The target is a YpoC family protein from Aquibacillus, and the binder is a minibinder of 87 residues.

Target sequence: MFDKGKQYIAEWKRSKDTIATLYNERKYKDAVEPMLQQVTAFKKALYEVNKKNDSSRETFQSDVKDFSYKPMNVTDRVTFIEENPEQYHCYIQLNELFMELEKIYARAEIMEARNS

Starting binder sequence: MSLKEKVKEIQKNNEKLLKLLKNKNGDLEEMKKLLEKIDEQTNEAYQFVEDEGIDDEEKLDALKQGPEKNMKYYQMYKELKEEAEAQ

Computed backbone of the complex, before any changes:
């Protein structure tokens, strides 16, 4: 139950210090690819916890409107990271998004247990 | 320059940006330059925190406020730029 999203959250936790080091060493361009990979993983986990499929016919912004489990302002935060991944604040934001997502997963699992 | 002064400079440029965003005739190129400056200032502030080993949560929360506001202003700027390009 929610196994792939938990794996994405765990991968962020394993990777985040290495990504932070890139920013701390002013290697901002080197952070772009791993940050975009982690944003993609975050979105996949967010779809999973909401039991929704990522269709190529709809935007993330459109899909999120139907999500019951989501961080505040998630569309604007994700879009900013995707468009400005060299910016150090994007690392801060993505780490906060993953922390919020982990809490969302914990709550969603409780709700699933009650409905089983 | 102290962390407090760095935070204040970001806030000052965010205030300038907001005034331009509220002005019907606000200059998109000036908005872009402010966004680029705020990006630079934001990176320098986080670098300063790392270099100085600052772990005071209240100071770190104060630092984040400017960049978080700037994310909202960035979205407003994008909407204005897209409208201008559609004309």
């Amino acid at each position: 139950m929610f196994d792939k999203g938990k794996q994405y959250i765990a991968e962020w936790k394993r990777s985040k210090d290495t990504i932070a080091t890139l920013y701390n060493e002013r290697k901002y361009k080197d952070a772009v690819e791993p940050m975009l990979q982690q944003v993609t993983a975050f979105k996949k986990a967010l779809y999973e916890v909401n039991k929704k499929n990522d269709s190529s016919r709809e935007t993330f912004q459109s899909d999120v409107k139907d999500f019951s489990y989501k961080p505040m302002n998630v569309t604007d935060r994700v879009t900013f990271i995707e468009e400005n991944p060299e910016q150090y604040h994007c690392y801060i934001q993505l780490n906060e998004l993953f922390m919020e997502l982990e809490k969302i997963y914990a709550r969603a699992e409780i709700m699933e247990a009650r409905n089983s | 320059m102290s962390l407090k002064e760095k935070v204040k400079e970001i806030q000052k440029n965010n205030e300038k940006l907001l005034k331009l965003l509220k002005n019907k005739n606000g200059d998109l190129e000036e908005m872009k330059k402010l966004l680029e400056k705020i990006d630079e200032q934001t990176n320098e502030a986080y670098q300063f925190v790392e270099d100085e080993g600052i772990d005071d949560e209240e100071k770190l929360d104060a630092l984040k406020q400017g960049p978080e506001k700037n994310m909202k202003y960035y979205q407003m700027y994008k909407e204005l730029k897209e409208e201008a390009e559609a004309q």

How does the starting design sit? It lays its second and third helices against the target. On the second helix, binder D39 hydrogen-bonds to target Q87, binder N43 packs on Y28 and hydrogen-bonds to the backbone of Y88, and binder Y46 lies against Y88, H89 and I92. On the third helix, binder M71 packs on R77, F80, H89 and Q93, binder Y74 packs on F80, E83 and N84, and binder K78 forms a salt bridge with E83. So the target offers a mixed surface: aromatic residues such as Y28, F80 and Y88, with polar and charged ones between them.

The structures are computed, and every effect on binding comes from a structure prediction model's scoring of the interface; nothing here is measured. Each round tries a swap on the best design so far, which we call the baseline. A swap is carried forward only if the prediction improves. Try guessing each answer before you read on.

Is the Y74N variant a weaker or stronger partner for the target? Much weaker, it appears from the prediction, so the starting design stays the baseline. Y74 sits on helix 3, where its ring packs on target F80, E83 and N84 and it hydrogen-bonds to E83. N74 keeps only the packing on F80. Elsewhere, binder D39 loses its hydrogen bond to Q87. The likely reason is that asparagine is small and polar, and has no aromatic ring to cover this patch.

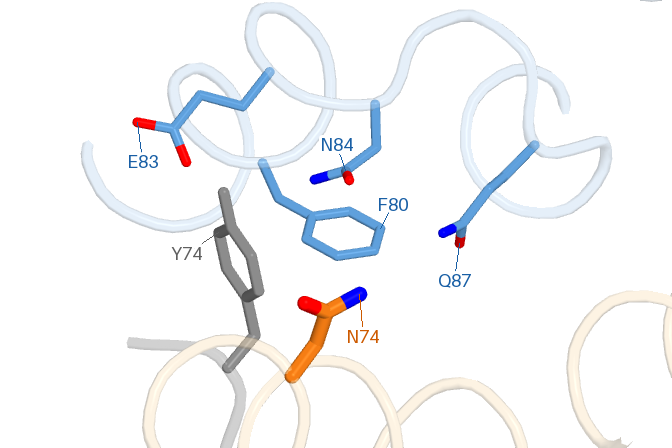
Close-up of Y74N, with the old side chain in gray, the new one in orange and target residues F80, E83, N84 and Q87 in blue. These views use one predicted model apiece and draw its polar contacts as dashes; the text follows the consensus of the predictions, so the two can differ.

Could you be kind and say whether after N43L the binder attaches to the target better than before? Yes, it is predicted to attach better, and L43 joins the baseline. On helix 2, N43 packed on Y28 and hydrogen-bonded to the backbone of Y88. L43 gives up that bond but packs on Y23, N24, R26, Y28 and Y88. A greasy side chain probably suits this largely aromatic corner. The whole pose also shifts, though: binder D39 leaves Q87 and now hydrogen-bonds to the backbone of Y88 and H89, while binder Y46 loses its contacts with H89. The gain may not belong to L43's own contacts alone.

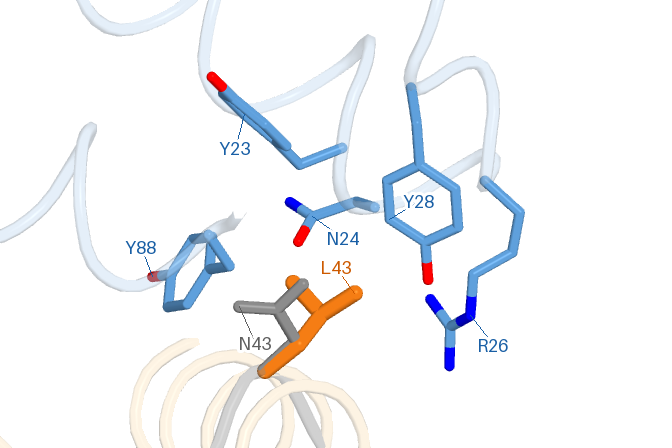
Close-up of N43L, the old binder laid onto the new pose, with target residues Y23, N24, R26, Y28 and Y88.

Is binding gained or reduced with K78R? Neither; it is predicted to be about unchanged, and K78 stays in the baseline. This helix 3 residue forms a salt bridge with target E83, and R78 forms one too. Both side chains carry a positive charge, which is probably what matters here. Binder L43 loses its packing on Y28, with no clear cost in the prediction.

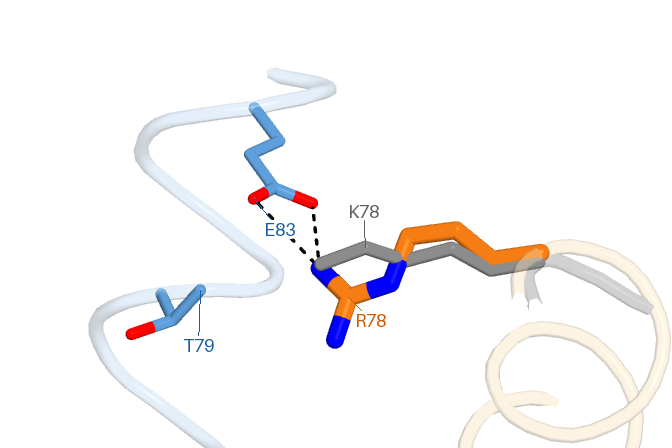
Close-up of K78R, with target residues T79 and E83.

Should I expect D39N to boost binding? No, expect a steep decline, according to the model; D39 stays. Yet the contacts hardly change. On helix 2, D39 packs on Q87, Y88 and H89 and hydrogen-bonds to H89 and to the backbone of Y88 and H89. N39 keeps all those hydrogen bonds and loses only the packing on H89, while binder N70 even gains a hydrogen bond to H89. Asparagine is close to aspartate in size but has no charge, so the missing negative charge is the natural suspect. The contacts alone don't account for so large a drop.

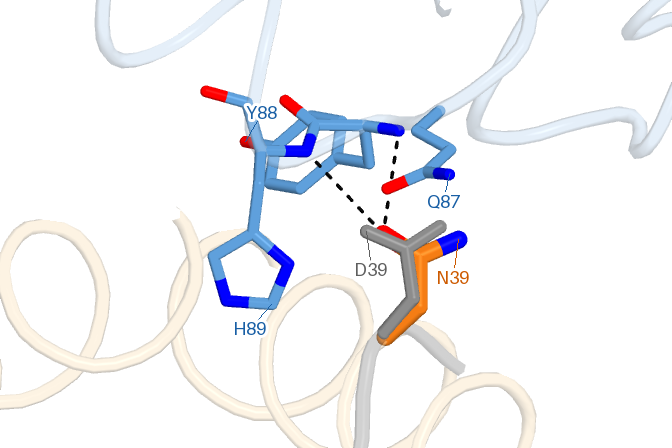
Close-up of D39N, with target residues Q87, Y88 and H89.

With respect to the target, would you kindly let me know whether the N70Y variant is predicted to be an improvement on the baseline? Yes, an improvement, so Y70 is carried forward alongside L43. On helix 3, N70 packed on H89 alone. Y70 keeps that contact, adds packing on F80 and hydrogen-bonds to Q87. Tyrosine offers both a broad ring and a polar hydroxyl, which plausibly suits a spot where aromatic and polar target residues meet.

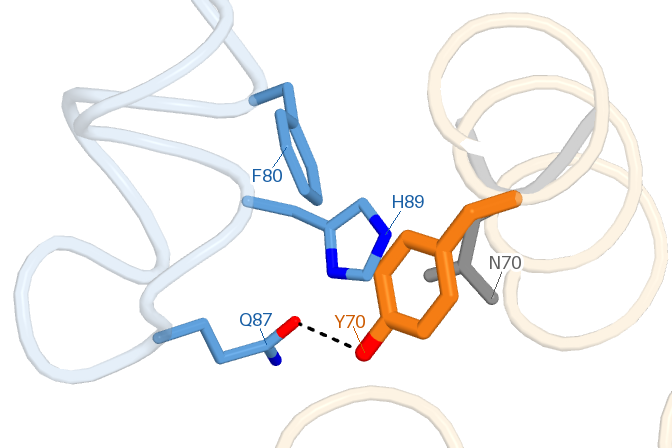
Close-up of N70Y, with target residues F80, Q87 and H89.

Statement: E44D would impair recognition of the target. True? Not true; recognition is predicted to stay about steady, and E44 remains in the baseline. E44, on helix 2, forms a salt bridge with target R26. D44 has the same charge on a shorter side chain and makes only slight contact with R26. Binder E40 also loses its hydrogen bond to Y28. That these losses cost so little suggests the R26 salt bridge adds little to the predicted binding.

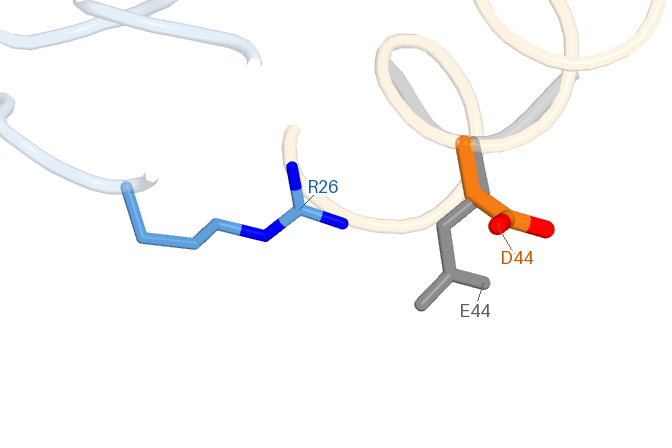
Close-up of E44D, with target residue R26.

Is the E40D variant a weaker or stronger partner for the target? Apparently neither, as the prediction comes out about level; E40 stays. E40 sits on helix 2, one turn before E44. It packs on R26, forms a salt bridge with it and hydrogen-bonds to Y28. D40 keeps the salt bridge and loses the rest. The negative charge survives the swap, which may be enough at what looks like a forgiving position.

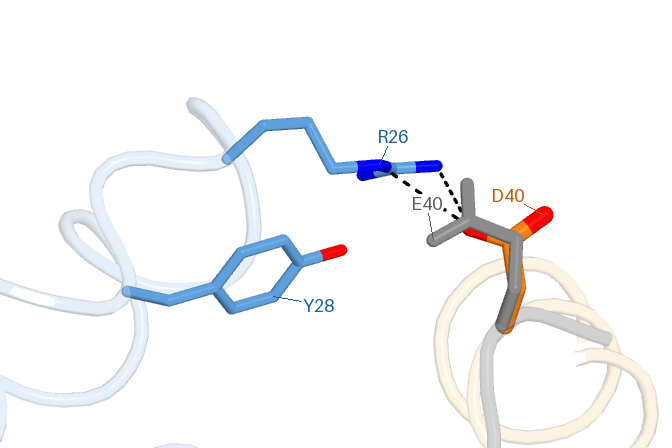
Close-up of E40D, with target residues R26 and Y28.

Could you be kind and say whether after Y70E the binder attaches to the target better than before? No, it is predicted to attach far less well, and Y70 stays. The tyrosine packs on F80 and H89 and hydrogen-bonds to Q87. E70 keeps only the packing on H89. Glutamate swaps an aromatic ring for a charged, flexible chain, which is probably a poor match for the face of F80.

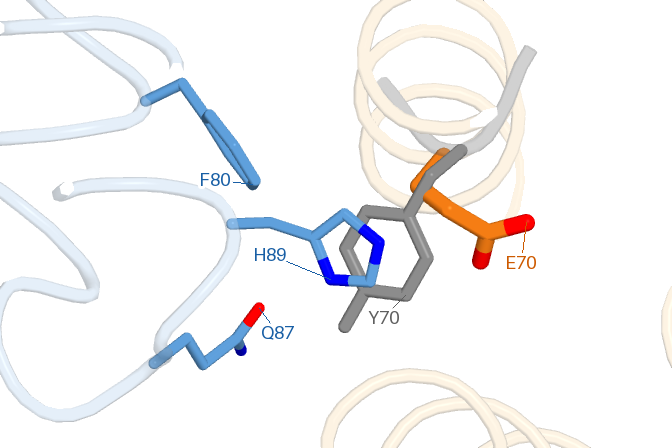
Close-up of Y70E, with target residues F80, Q87 and H89.

Is binding gained or reduced with M71F and the binder's own E83A, made together? Gained, the model predicts, and both swaps enter the baseline. On helix 3, M71 packs on D76, R77, F80 and Q93; F71 keeps the first three and loses Q93. The binder's residue 83 (not to be confused with target E83) has no steady contact with the target before or after. An aromatic ring beside F80 may well help, but the two swaps arrive together, so the gain can't be assigned to either.

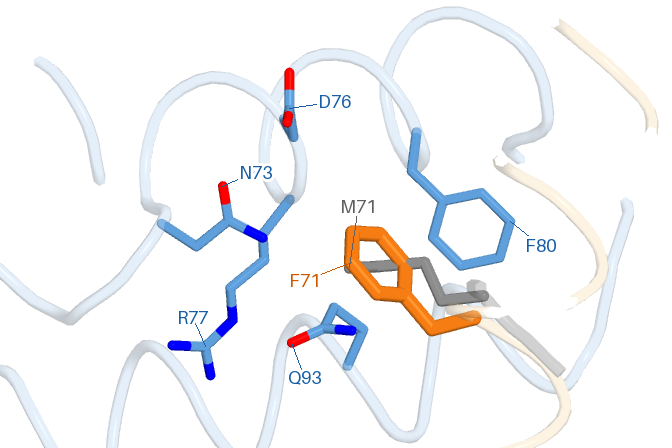
Close-up of M71F, with target residues N73, D76, R77, F80 and Q93.

Should I expect Y70S to boost binding? No, expect a decline, by the model's reckoning; Y70 stays. S70 still packs on H89 and gains a hydrogen bond to it, but the packing on F80 and Q87 disappears, as does the hydrogen bond to Q87. Serine is probably just too small to cover what the tyrosine covers, and one new polar contact doesn't make up for it.

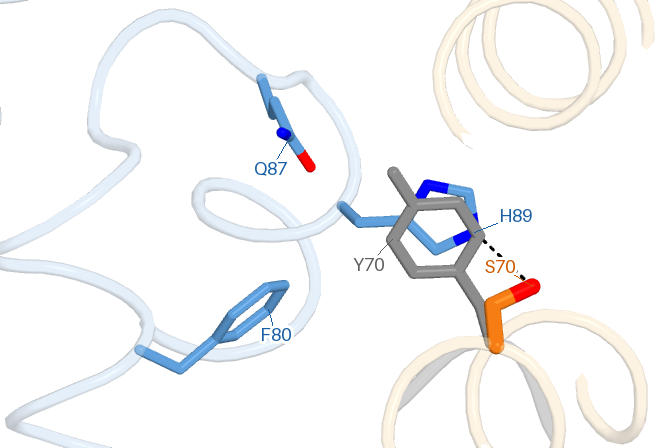
Close-up of Y70S, with target residues F80, Q87 and H89.

With respect to the target, would you kindly let me know whether the F71S variant is predicted to be an improvement on the baseline? No, a step backward, so F71 stays. The phenylalanine packs on D76, R77 and F80. S71 has only faint contact with F80 and Q93, and binder L43 loses its packing on Y28. The simplest reading is again size: a small polar side chain leaves this patch mostly uncovered.

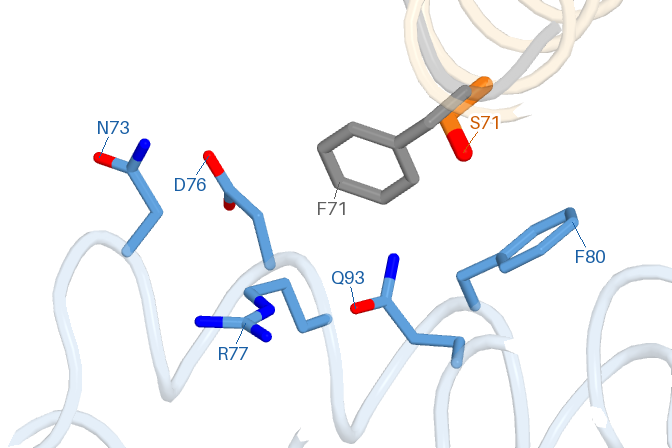
Close-up of F71S, with target residues N73, D76, R77, F80 and Q93.

Statement: L43F would impair recognition of the target. True? True, recognition is predicted to be impaired, and L43 stays. L43 packs on Y23, N24, R26, Y28 and Y88. F43 is just as greasy but loses R26 and Y28, and binder Q47 nearby loses its packing on N24. So being greasy isn't enough here; the bulkier ring probably fits this corner less well.

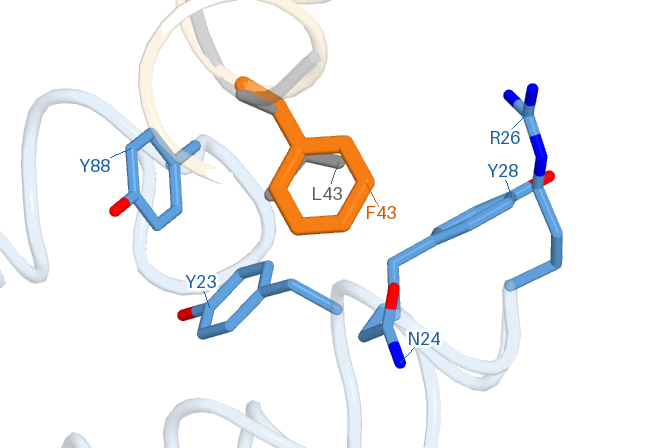
Close-up of L43F, with target residues Y23, N24, R26, Y28 and Y88.

Is the F71Q variant a weaker or stronger partner for the target? Weaker, it appears from the prediction; F71 stays. Q71 still packs on F80 and gains a hydrogen bond to Q93, but it loses D76 and R77, and binder L43 again loses Y28. Glutamine is longer than serine, yet it too is polar and lacks a ring. The new hydrogen bond doesn't seem to repay the lost packing.

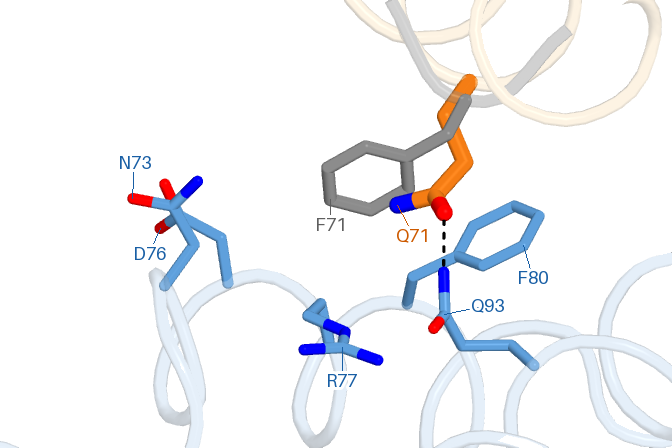
Close-up of F71Q, with target residues N73, D76, R77, F80 and Q93.

Could you be kind and say whether after Q47N the binder attaches to the target better than before? No, about as before in the prediction, and Q47 stays. On helix 2, Q47 packs on target N24 and hydrogen-bonds to it. N47 does both as well. The two side chains carry the same amide group and differ only in length, so a level result is easy to accept.

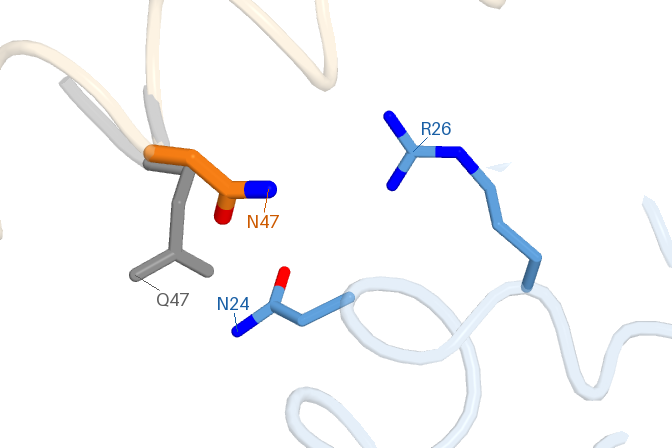
Close-up of Q47N, with target residues N24 and R26.

Is binding gained or reduced with Y46H? Neither; it is predicted to hold about level, and Y46 stays. On helix 2, Y46 packs on Y88 and I92. H46 keeps both contacts and adds a hydrogen bond to Y88, while binder Q47 loses its hydrogen bond to N24. Histidine is also a flat aromatic ring, which probably explains why the packing survives.

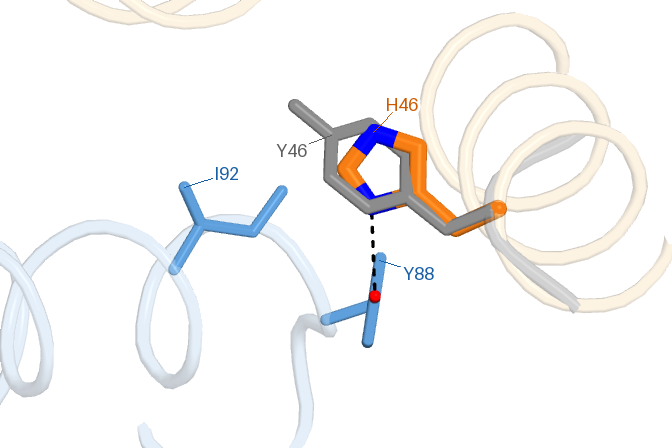
Close-up of Y46H, with target residues Y88 and I92.

Should I expect Y74W to boost binding? No, expect no real change, the model suggests; Y74 stays. In the current pose, Y74 packs on F80 and N84 and hydrogen-bonds to N84. W74 keeps the packing and loses the bond. Compare Y74N, which lost the ring and fell far behind: here an aromatic side chain seems to matter more than that one hydrogen bond.

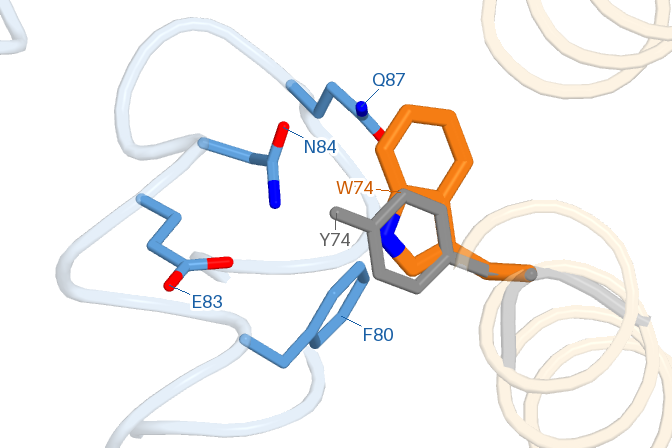
Close-up of Y74W, with target residues F80, E83, N84 and Q87.

With respect to the target, would you kindly let me know whether the variant with Y70L and Y74W together is predicted to be an improvement on the baseline? No, a large step backward; both tyrosines stay. L70 packs only on H89, losing F80 and Q87. W74 now reaches Q87, with a hydrogen bond, and H89, but binder D39, T42 and P67 all lose their packing on H89. Since Y74W alone was about level, suspicion falls on Y70L or on the pairing. Y70L isn't tried by itself, so the two can't be told apart.

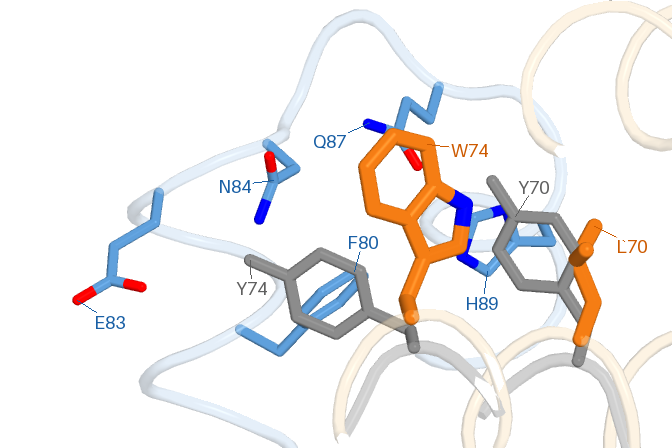
Close-up of Y74W and Y70L, with target residues F80, E83, N84, Q87 and H89.

Statement: L43M and Y70H together would impair recognition of the target. True? True, recognition is predicted to be impaired, and the baseline holds. M43 keeps Y23, N24, R26 and Y88 and loses only Y28. H70 keeps H89 but loses F80 and Q87, including the hydrogen bond. The greater loss of contact is at position 70, yet neither swap is tested alone, so the blame stays open.

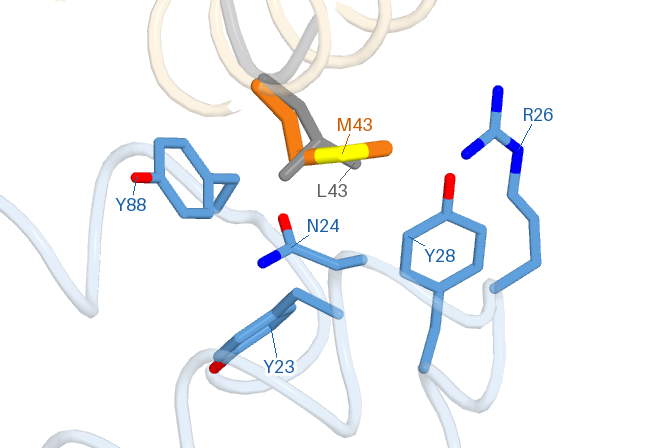
Close-up of L43M, with target residues Y23, N24, R26, Y28 and Y88.

Is the variant with L43F and Y70S together a weaker or stronger partner for the target? Far weaker, it appears from the prediction, so L43 and Y70 stay. The model doesn't settle on a placement it trusts for either new side chain, so there are no contacts to reason from. Each swap was already predicted to weaken binding by itself, and a larger drop for the pair fits with that.

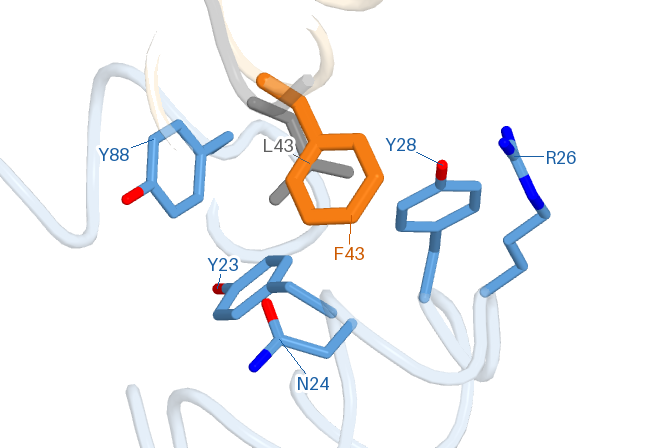
Close-up of L43F, with target residues Y23, N24, R26, Y28 and Y88.

That was the last round, so the baseline is now the overall best. It carries N43L, N70Y, M71F and E83A, and it is predicted to be far better than the starting design.

Final binder sequence: MSLKEKVKEIQKNNEKLLKLLKNKNGDLEEMKKLLEKIDEQTLEAYQFVEDEGIDDEEKLDALKQGPEKYFKYYQMYKELKEAAEAQ

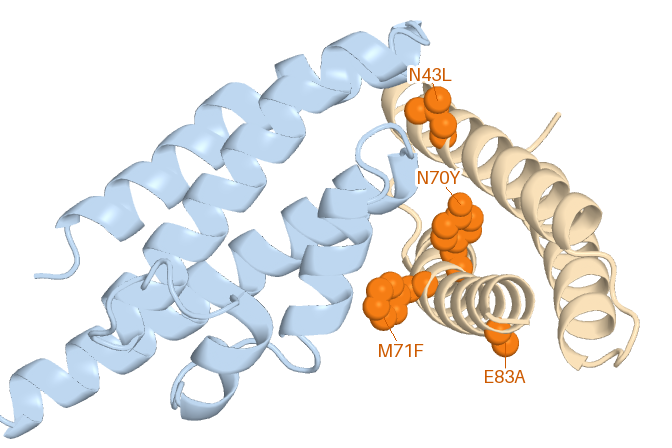
The whole final complex, with the target in pale blue, the binder in pale orange and the side chains that differ from the start as orange spheres.

So what does this target want from a binder? The predictions favor a core of five binder positions on two helices. Position 43 does best with leucine, which lies among target Y23, N24, R26, Y28 and Y88; asparagine and phenylalanine both do worse, and methionine is tried only alongside another swap. Position 70 favors tyrosine, which covers F80 and H89 and hydrogen-bonds to Q87. Asparagine, serine and glutamate all fall short there, and leucine and histidine appear only in pairs that do worse.

Position 71 favors phenylalanine over serine or glutamine, against D76, R77 and F80. Its edge over methionine is less certain, because that swap came with E83A. Position 74 wants an aromatic ring on F80 and N84: tyrosine and tryptophan come out level, while asparagine fails badly. Position 39 wants aspartate beside Y88 and H89, and losing its charge is predicted to be costly even though most contacts remain.

Other positions look more forgiving of close relatives: lysine or arginine at 78, glutamate or aspartate at 40 and 44, glutamine or asparagine at 47, tyrosine or histidine at 46. What should you avoid? Above all, small or polar replacements for the aromatic side chains that face F80. A new hydrogen bond did not rescue such a swap at position 70 or 71, so the predictions favor securing the packing first and adding polar contacts around it.